An aspartate on an exposed strand, with leucines beside it, is the most distinctive feature of this site: one fixed negative charge next to a greasy surface. It belongs to the leucine-rich repeat-containing N-terminal plant-type domain-containing protein of Arabis alpina, and the binder is a nanobody, a single antibody domain that makes contact through three loops, CDR1 to CDR3. The complexes were modelled and the effects on binding were predicted from those models, so nothing here was measured.

Target sequence: MDGPFPIKELKDLTNLELLDLSSNRFSGSIPGRELSNLVKLKALDLSGNDFSGSVELKVFVGICELKNMQELDLSRNKLVATI

Starting nanobody: QVQLQESGGGLVQAGGSLRLSCAASGSIFIILPTDWDRQAPGKQRELVATITSDGSTKYADSVKGRFTISRDNAKNTVYLQMNSLKPEDTAVYYCNALILGRSGRVRDYWGQGTQVTVSS

In silico complex, binder last:
């Protein structure tokens, strides 16, 4: 699959425990704030895509609020770490 | 286990029609967005059509007005109706879908592909 993160398809799946979009051609920014609504999420694999933008400001703000998260993979993207 | 299976490919004369099916089987709650892609020999795979879970559609310019993507959620099946077929439509057609399984998991799935050959 390609295009932006499919947030409209996923944002209301509040019981979702695993999201694996790895090894696709998704691009644009990761919608960290919208993903924070998936409060039961335990594993998120976005590796091997074309996601871009700053990991610290846009991704971690939302994703760090997920208290059940056990596995996170953002490797092999176009993300920039701005510490 | 979740699987996607394409069917409906074959040999057809130019100007003819085919209907492809992409059936999902296994422990499925719902099919989310589904793409039909195609790959001709020696070319990169290209997006043909997309349908979202709410029924919104998009098409490649090369197939607009000739191809129609649709879904039947009761059968967990997505269709590609291909009309006015041209020799340049010859390719292997793949379905690709995000599927929410009954285990609370969303994953990306690919079918094995179905050959479409359009003769002049």
């Amino acid at each position: 699959m390609d295009g932006p993160f499919p947030i409209k398809e996923l944002k209301d799946l509040t019981n979702l425990e695993l999201l694996d979009l790895s090894s696709n051609r998704f691009s644009g920014s990761i919608p960290g704030r919208e993903l924070s609504n998936l409060v039961k999420l335990k594993a998120l694999d976005l590796s091997g895509n074309d996601f871009s933008g700053s990991v610290e400001l846009k991704v971690f703000v939302g994703i760090c609020e997920l208290k059940n998260m056990q596995e996170l993979d953002l490797s092999r993207n176009k993300l920039v770490a701005t510490i | 286990q979740v699987q996607l299976q394409e069917s409906g490919g074959g040999l057809v004369q130019a100007g003819g029609s085919l209907r492809l099916s992409c059936a999902a089987s296994g422990s499925i709650f719902i099919i989310l967005p589904t793409d039909w892609d195609r790959q001709a020999p020696g070319k990169q795979r290209e997006l043909v059509a997309t349908i979202t879970s709410d029924g919104s559609t998009k098409y490649a310019d090369s197939v607009k007005g000739r191809f129609t993507i649709s879904r039947d959620n009761a059968k967990n099946t997505v269709y590609l109706q291909m009309n006015s077929l041209k020799p340049e439509d010859t390719a292997v057609y793949y379905c690709n879908a995000l599927i929410l399984g009954r285990s609370g998991r969303v994953r990306d799935y690919w079918g094995q592909g179905t050959q479409v050959t359009v003769s002049s």

Residues are numbered sequentially along each chain. The aspartate is the target's D20, and the strand also holds L18 and L19. Around it lie the target's E9 and L10 on a helix, and M1, L13, N15, L16, E17 and L21 in loops. In the starting model, CDR3 did most of the work. The binder's G104 and V106 paired backbone to backbone with the strand and the residues leading into it, V106 also sat against L10, L16 and L19, and R107 formed a salt bridge with D20. The binder's L98 covered M1 and L21, while L100 covered L13. From CDR2, S53 hydrogen-bonded to E9 through both its backbone and its side chain. P33 in CDR1 rested against M1 and E9.

The first design carried R107K, in CDR3. In comparison to the starting nanobody, it showed no real change in predicted affinity for the target, and the start remained the current lead. The arginine had lain against L18 and bridged to D20; the lysine kept the salt bridge and settled against D20 instead. Both side chains are positively charged, which probably explains the tie.

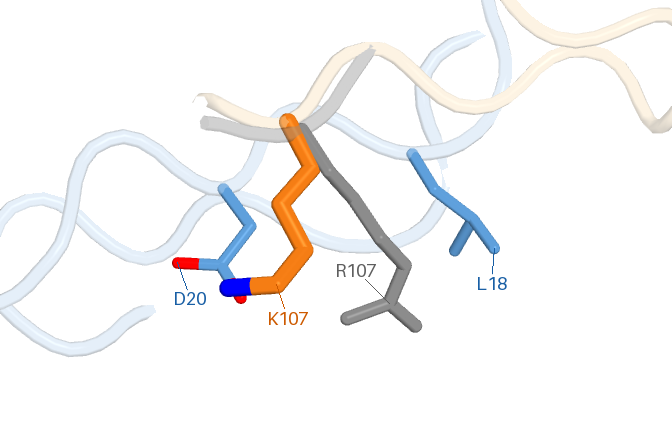
R107K in close-up, with the old side chain in gray, the new one in orange and the target's L18 and D20 in blue. Dashes in these pictures mark polar contacts in a single prediction; only those that persist from model to model count as bonds in the text.

The next design, P33R, changed CDR1. Its predicted binding to the target moved in one direction, downward, and it was set aside. The proline had made contact with M1 and E9. The arginine could not be placed with confidence, so its charge, which might have been expected to suit E9, produced no interaction that can be relied on.

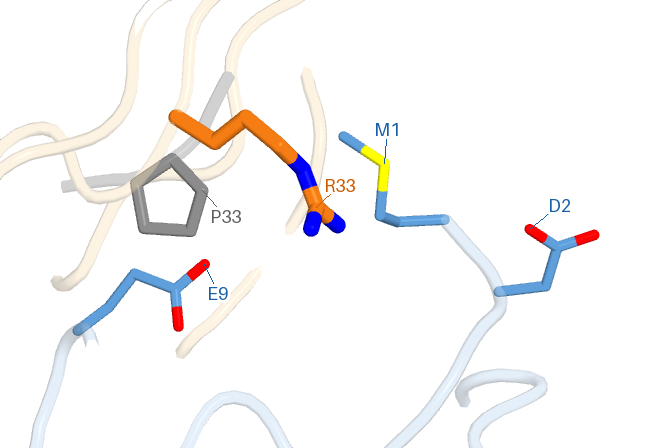
P33R in close-up, with the target's M1, D2 and E9.

R105M was examined next, in CDR3. Binding to the target was predicted to be enhanced by it, and the substitution was carried forward in a new current lead. Both the arginine and the methionine lay against L18, so the contact partner did not change. The likely reason is polarity: methionine is uncharged and hydrophobic, a better match for a leucine than arginine is.

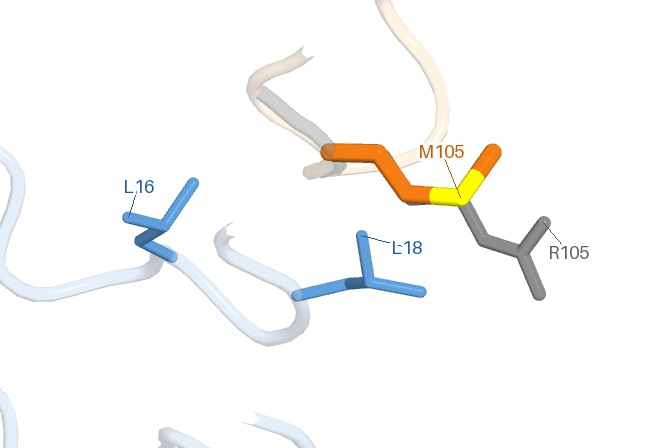
R105M in close-up, with the target's L16 and L18.

D108W, near the end of CDR3, was set against the current lead and came out much worse in predicted binding, so it was dropped. The aspartate had hydrogen-bonded to the target's N24. The model gave no trustworthy position for the tryptophan, and its bulk may simply have been too much for this spot.

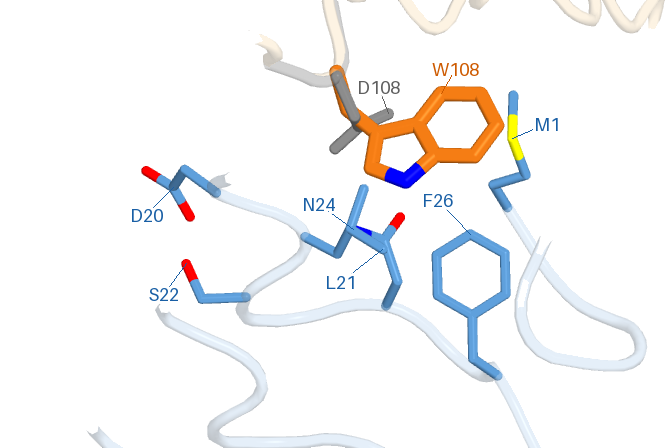
D108W in close-up, the variant laid onto the earlier design's pose, with the target's M1, D20, L21, S22, N24 and F26.

L98W placed the same large aromatic ring elsewhere in CDR3. Benchmarked against the current lead, it was predicted to rank far lower for binding, and the lead stood. The leucine had nestled among M1, P6 and L21. The tryptophan is hydrophobic too, but it was not modelled confidently; size, rather than polarity, is the likelier problem.

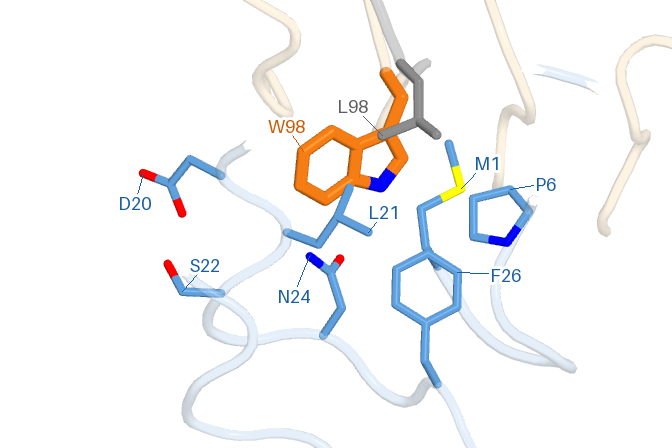
L98W in close-up, with the target's M1, P6, D20, L21, S22, N24 and F26.

G104H gave a side chain to a CDR3 position that had none. In comparison to the current lead, the binder carrying it showed a large predicted gain in affinity for the target, and it became the new lead. The glycine had contributed only backbone hydrogen bonds to E17 and L18. These were kept, and the histidine added contact with N15 and E17. That extra contact surface is the probable source of the gain.

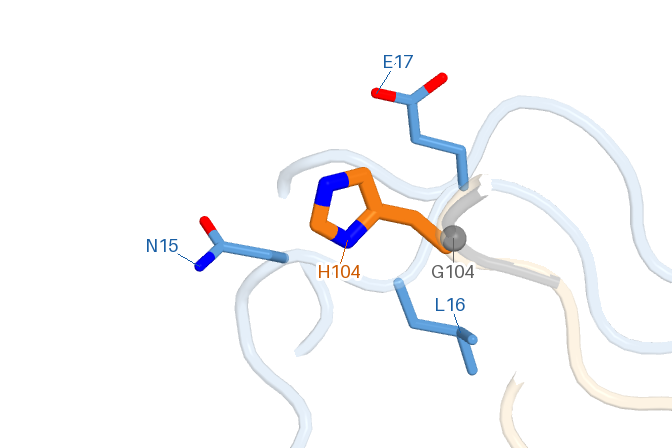
G104H in close-up, with the target's N15, L16 and E17.

H104E then tested a different side chain at that same position. The predicted direction for binding to the target was neither up nor down, and the histidine stayed in the lead. The glutamate touched N15 and E17 as the histidine had, and the backbone bonds to E17 and L18 held. A negative charge beside the target's own E17 might have been expected to cost something, yet no penalty appeared. Reach and contact seem to matter more here than charge.

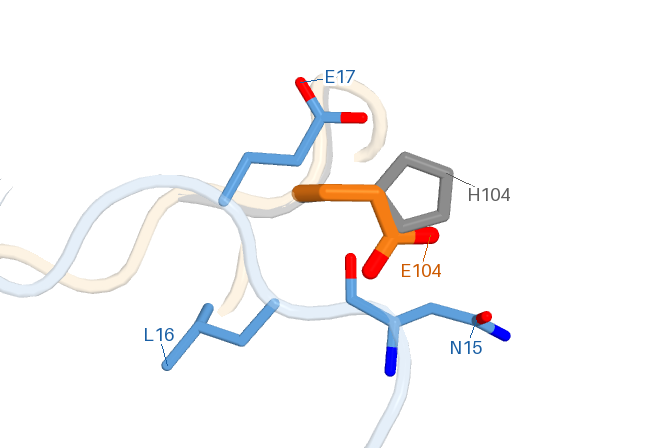
H104E in close-up, with the target's N15, L16 and E17.

T34M was examined in CDR1. Binding to the target was predicted to be diminished by it, so it was not kept. The threonine had only grazed M1, and the methionine held no steady contact with the target at all. Elsewhere, the binder's L32 moved against E9 and its D37 gained a salt bridge with the target's R25, while R107 lost its contact with L18. These shifts point both ways and do not clearly account for the loss.

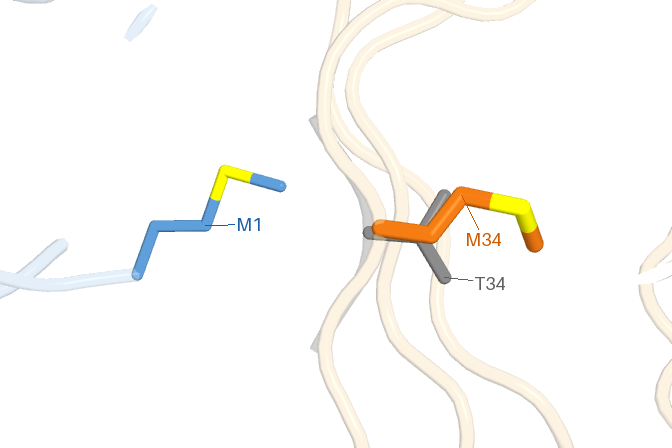
T34M in close-up, with the target's M1.

T52V, in CDR2, traded a hydroxyl for a methyl group at nearly constant size. Against the current lead it was predicted to be worse, and the threonine was retained. Both side chains made only slight contact with E9. R107 again lost its contact with L18, but the local picture hardly changed, so the contacts offer no firm explanation.

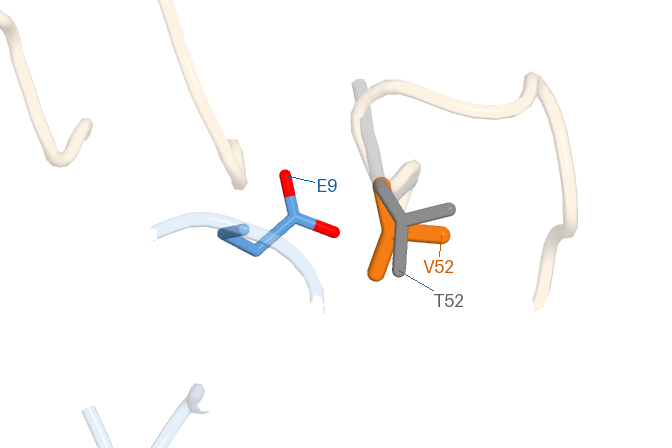
T52V in close-up, with the target's E9.

L100Y brought an aromatic ring into the middle of CDR3. Benchmarked against the current lead, this variant was predicted to rank higher for binding, and it was carried forward as the new lead. The leucine had covered L13 alone, whereas the tyrosine covered both L13 and L16. H104 also gained a side-chain hydrogen bond to the backbone of N15. There were losses: the hydrogen bond from N96 to the backbone of M1, and R107's salt bridge with D20 and contact with L18. The broader hydrophobic contact of the larger ring plausibly outweighed them.

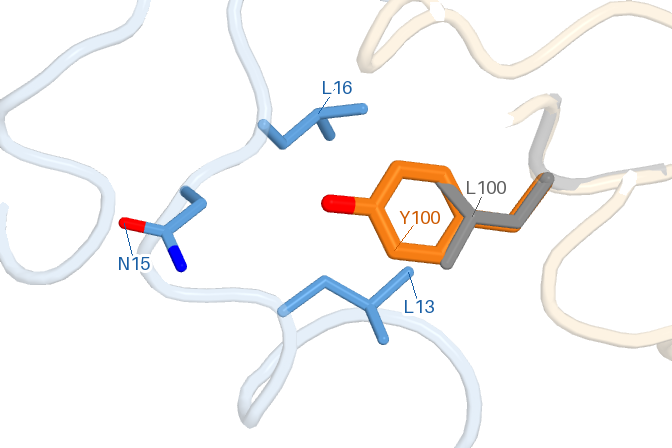
L100Y in close-up, with the target's L13, N15 and L16.

Y100E put a charged side chain in the tyrosine's place. In comparison to the current lead, the binder carrying it showed a predicted loss of affinity for the target, and the tyrosine stayed. The glutamate kept L13 but gave up L16, and H104 lost its hydrogen bond to N15. N96 regained its bond to the backbone of M1, though the binder's D35 now sat near the target's D2, a pairing of like charges. A charged group is a poor partner for two leucines, which fits the result.

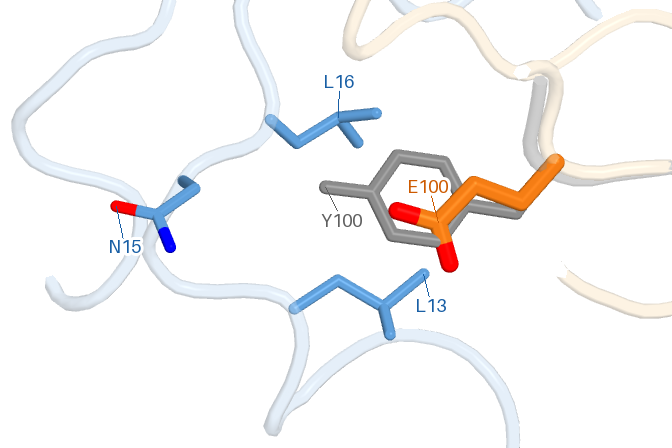
Y100E in close-up, with the target's L13, N15 and L16.

R107K was tried again, now alongside Y100. Its predicted effect on binding to the target had no direction, and the arginine stayed. In this lead the arginine only brushed L18 and D20; the lysine lay more firmly against D20. As before, one positive side chain stood in for the other.

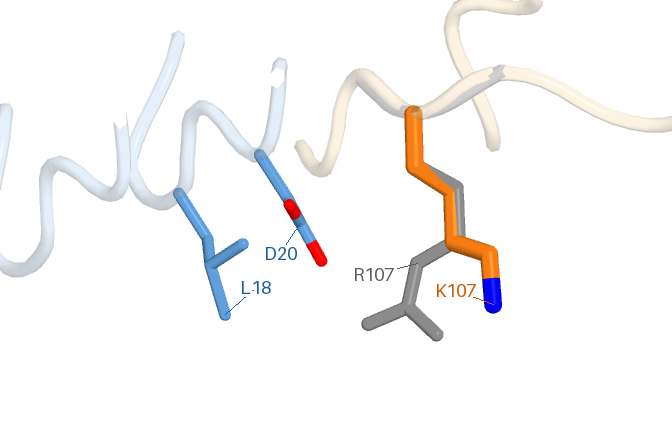
R107K in close-up in the later lead, with the target's L18 and D20.

L32I, in CDR1, was examined next. Binding to the target was predicted to be diminished by it, and the leucine was kept. That leucine had lightly touched E9, L10 and L13, while the isoleucine rested on E9 alone. The bond from H104 to N15 also disappeared. The two side chains are equally greasy, so the difference probably lies in shape.

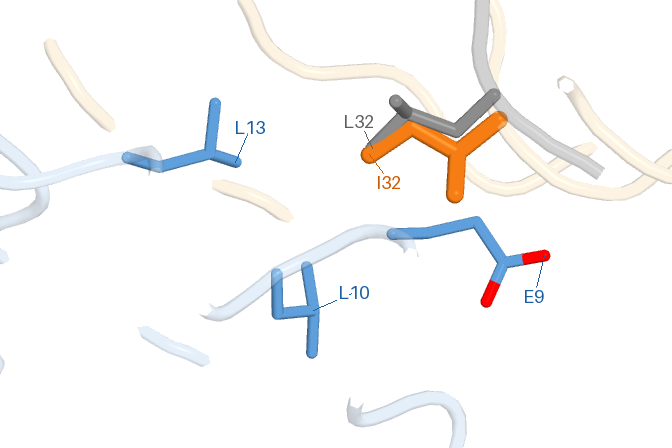
L32I in close-up, with the target's E9, L10 and L13.

D108S revisited the end of CDR3 with a small polar side chain. Against the current lead it was predicted to be equivalent, and the aspartate stayed. The aspartate had made faint contact with D20, S22 and N24, and the serine did much the same with D20 and N24. N96 regained its bond to M1, and D35 touched M1 while again sitting near D2. With so little contact at stake, a tie is unsurprising.

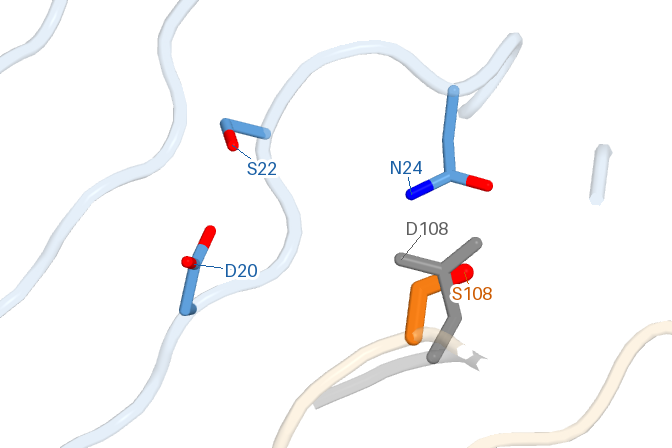
D108S in close-up, with the target's D20, S22 and N24.

H104E was also repeated beside Y100. Benchmarked against the current lead, it was predicted to rank equally for binding, and the histidine remained. The glutamate lacked the histidine's hydrogen bond to the backbone of N15, but it kept the contacts with N15 and E17 and both backbone bonds. The shared contacts appear to carry most of the value.

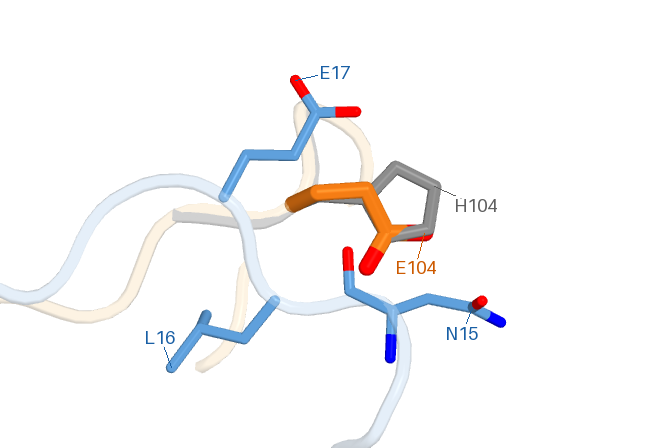
H104E in close-up in the later lead, with the target's N15, L16 and E17.

L32A cut the CDR1 leucine down to a single methyl group. In comparison to the current lead, the binder carrying it showed a large predicted loss of affinity for the target, and it was not kept. Light contact with E9, L10 and L13 shrank to a trace at E9, and H104 again lost its bond to N15. D108 gained contact with M1, without evident benefit. The missing hydrophobic bulk is the likeliest cause.

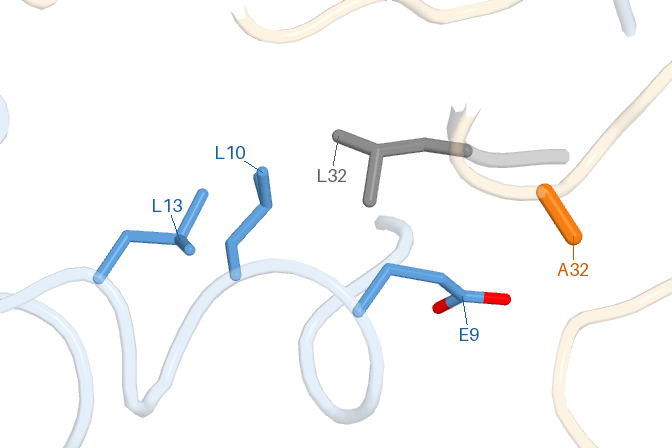
L32A in close-up, with the target's E9, L10 and L13.

The overall best was therefore the lead carrying R105M + G104H + L100Y, predicted to bind far better than the starting nanobody through a confidently modelled interface.

Final nanobody: QVQLQESGGGLVQAGGSLRLSCAASGSIFIILPTDWDRQAPGKQRELVATITSDGSTKYADSVKGRFTISRDNAKNTVYLQMNSLKPEDTAVYYCNALIYGRSHMVRDYWGQGTQVTVSS

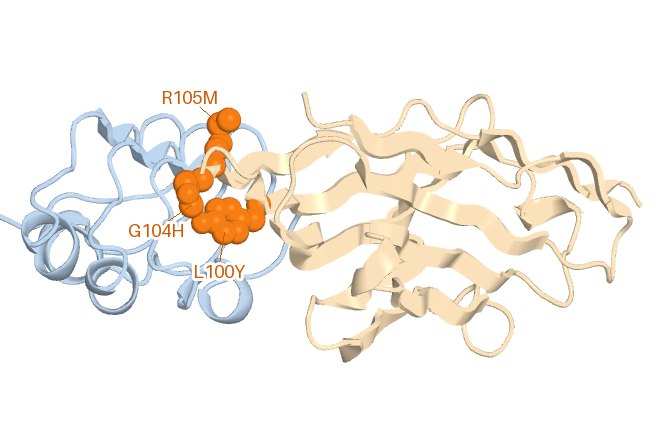
The whole final complex, with the target in pale blue, the binder in pale orange and the side chains that differ from the start as orange spheres.

What this target wants, on these predictions, is a CDR3 that lies along its strand and covers its leucines. At position 100 they favor a broad aromatic side chain over L13 and L16: tyrosine outranked both leucine and glutamate. At 105, facing L18, they favor uncharged methionine over arginine. At 104 they favor a side chain that reaches N15 and E17; histidine and glutamate served equally, and both keep the backbone pairing that glycine also made. At 107, arginine and lysine were interchangeable near D20, although no uncharged residue was tried, so the need for a positive charge remains untested.

Other positions mainly call for restraint. The predictions favor leucine at 98, against M1 and L21, and disfavor tryptophan there. They tolerate aspartate or serine at 108, but not tryptophan. In CDR1 they favor leucine at 32 over isoleucine, and isoleucine's bulk over alanine's smallness, along with proline at 33 rather than arginine and threonine at 34 rather than methionine. In CDR2 they favor threonine at 52 over valine, for reasons the contacts leave unclear. S53, with its hydrogen bonds to E9, and V106, seated among L10, L16 and L19, were never varied; they look worth keeping, but that rests on their modelled contacts alone.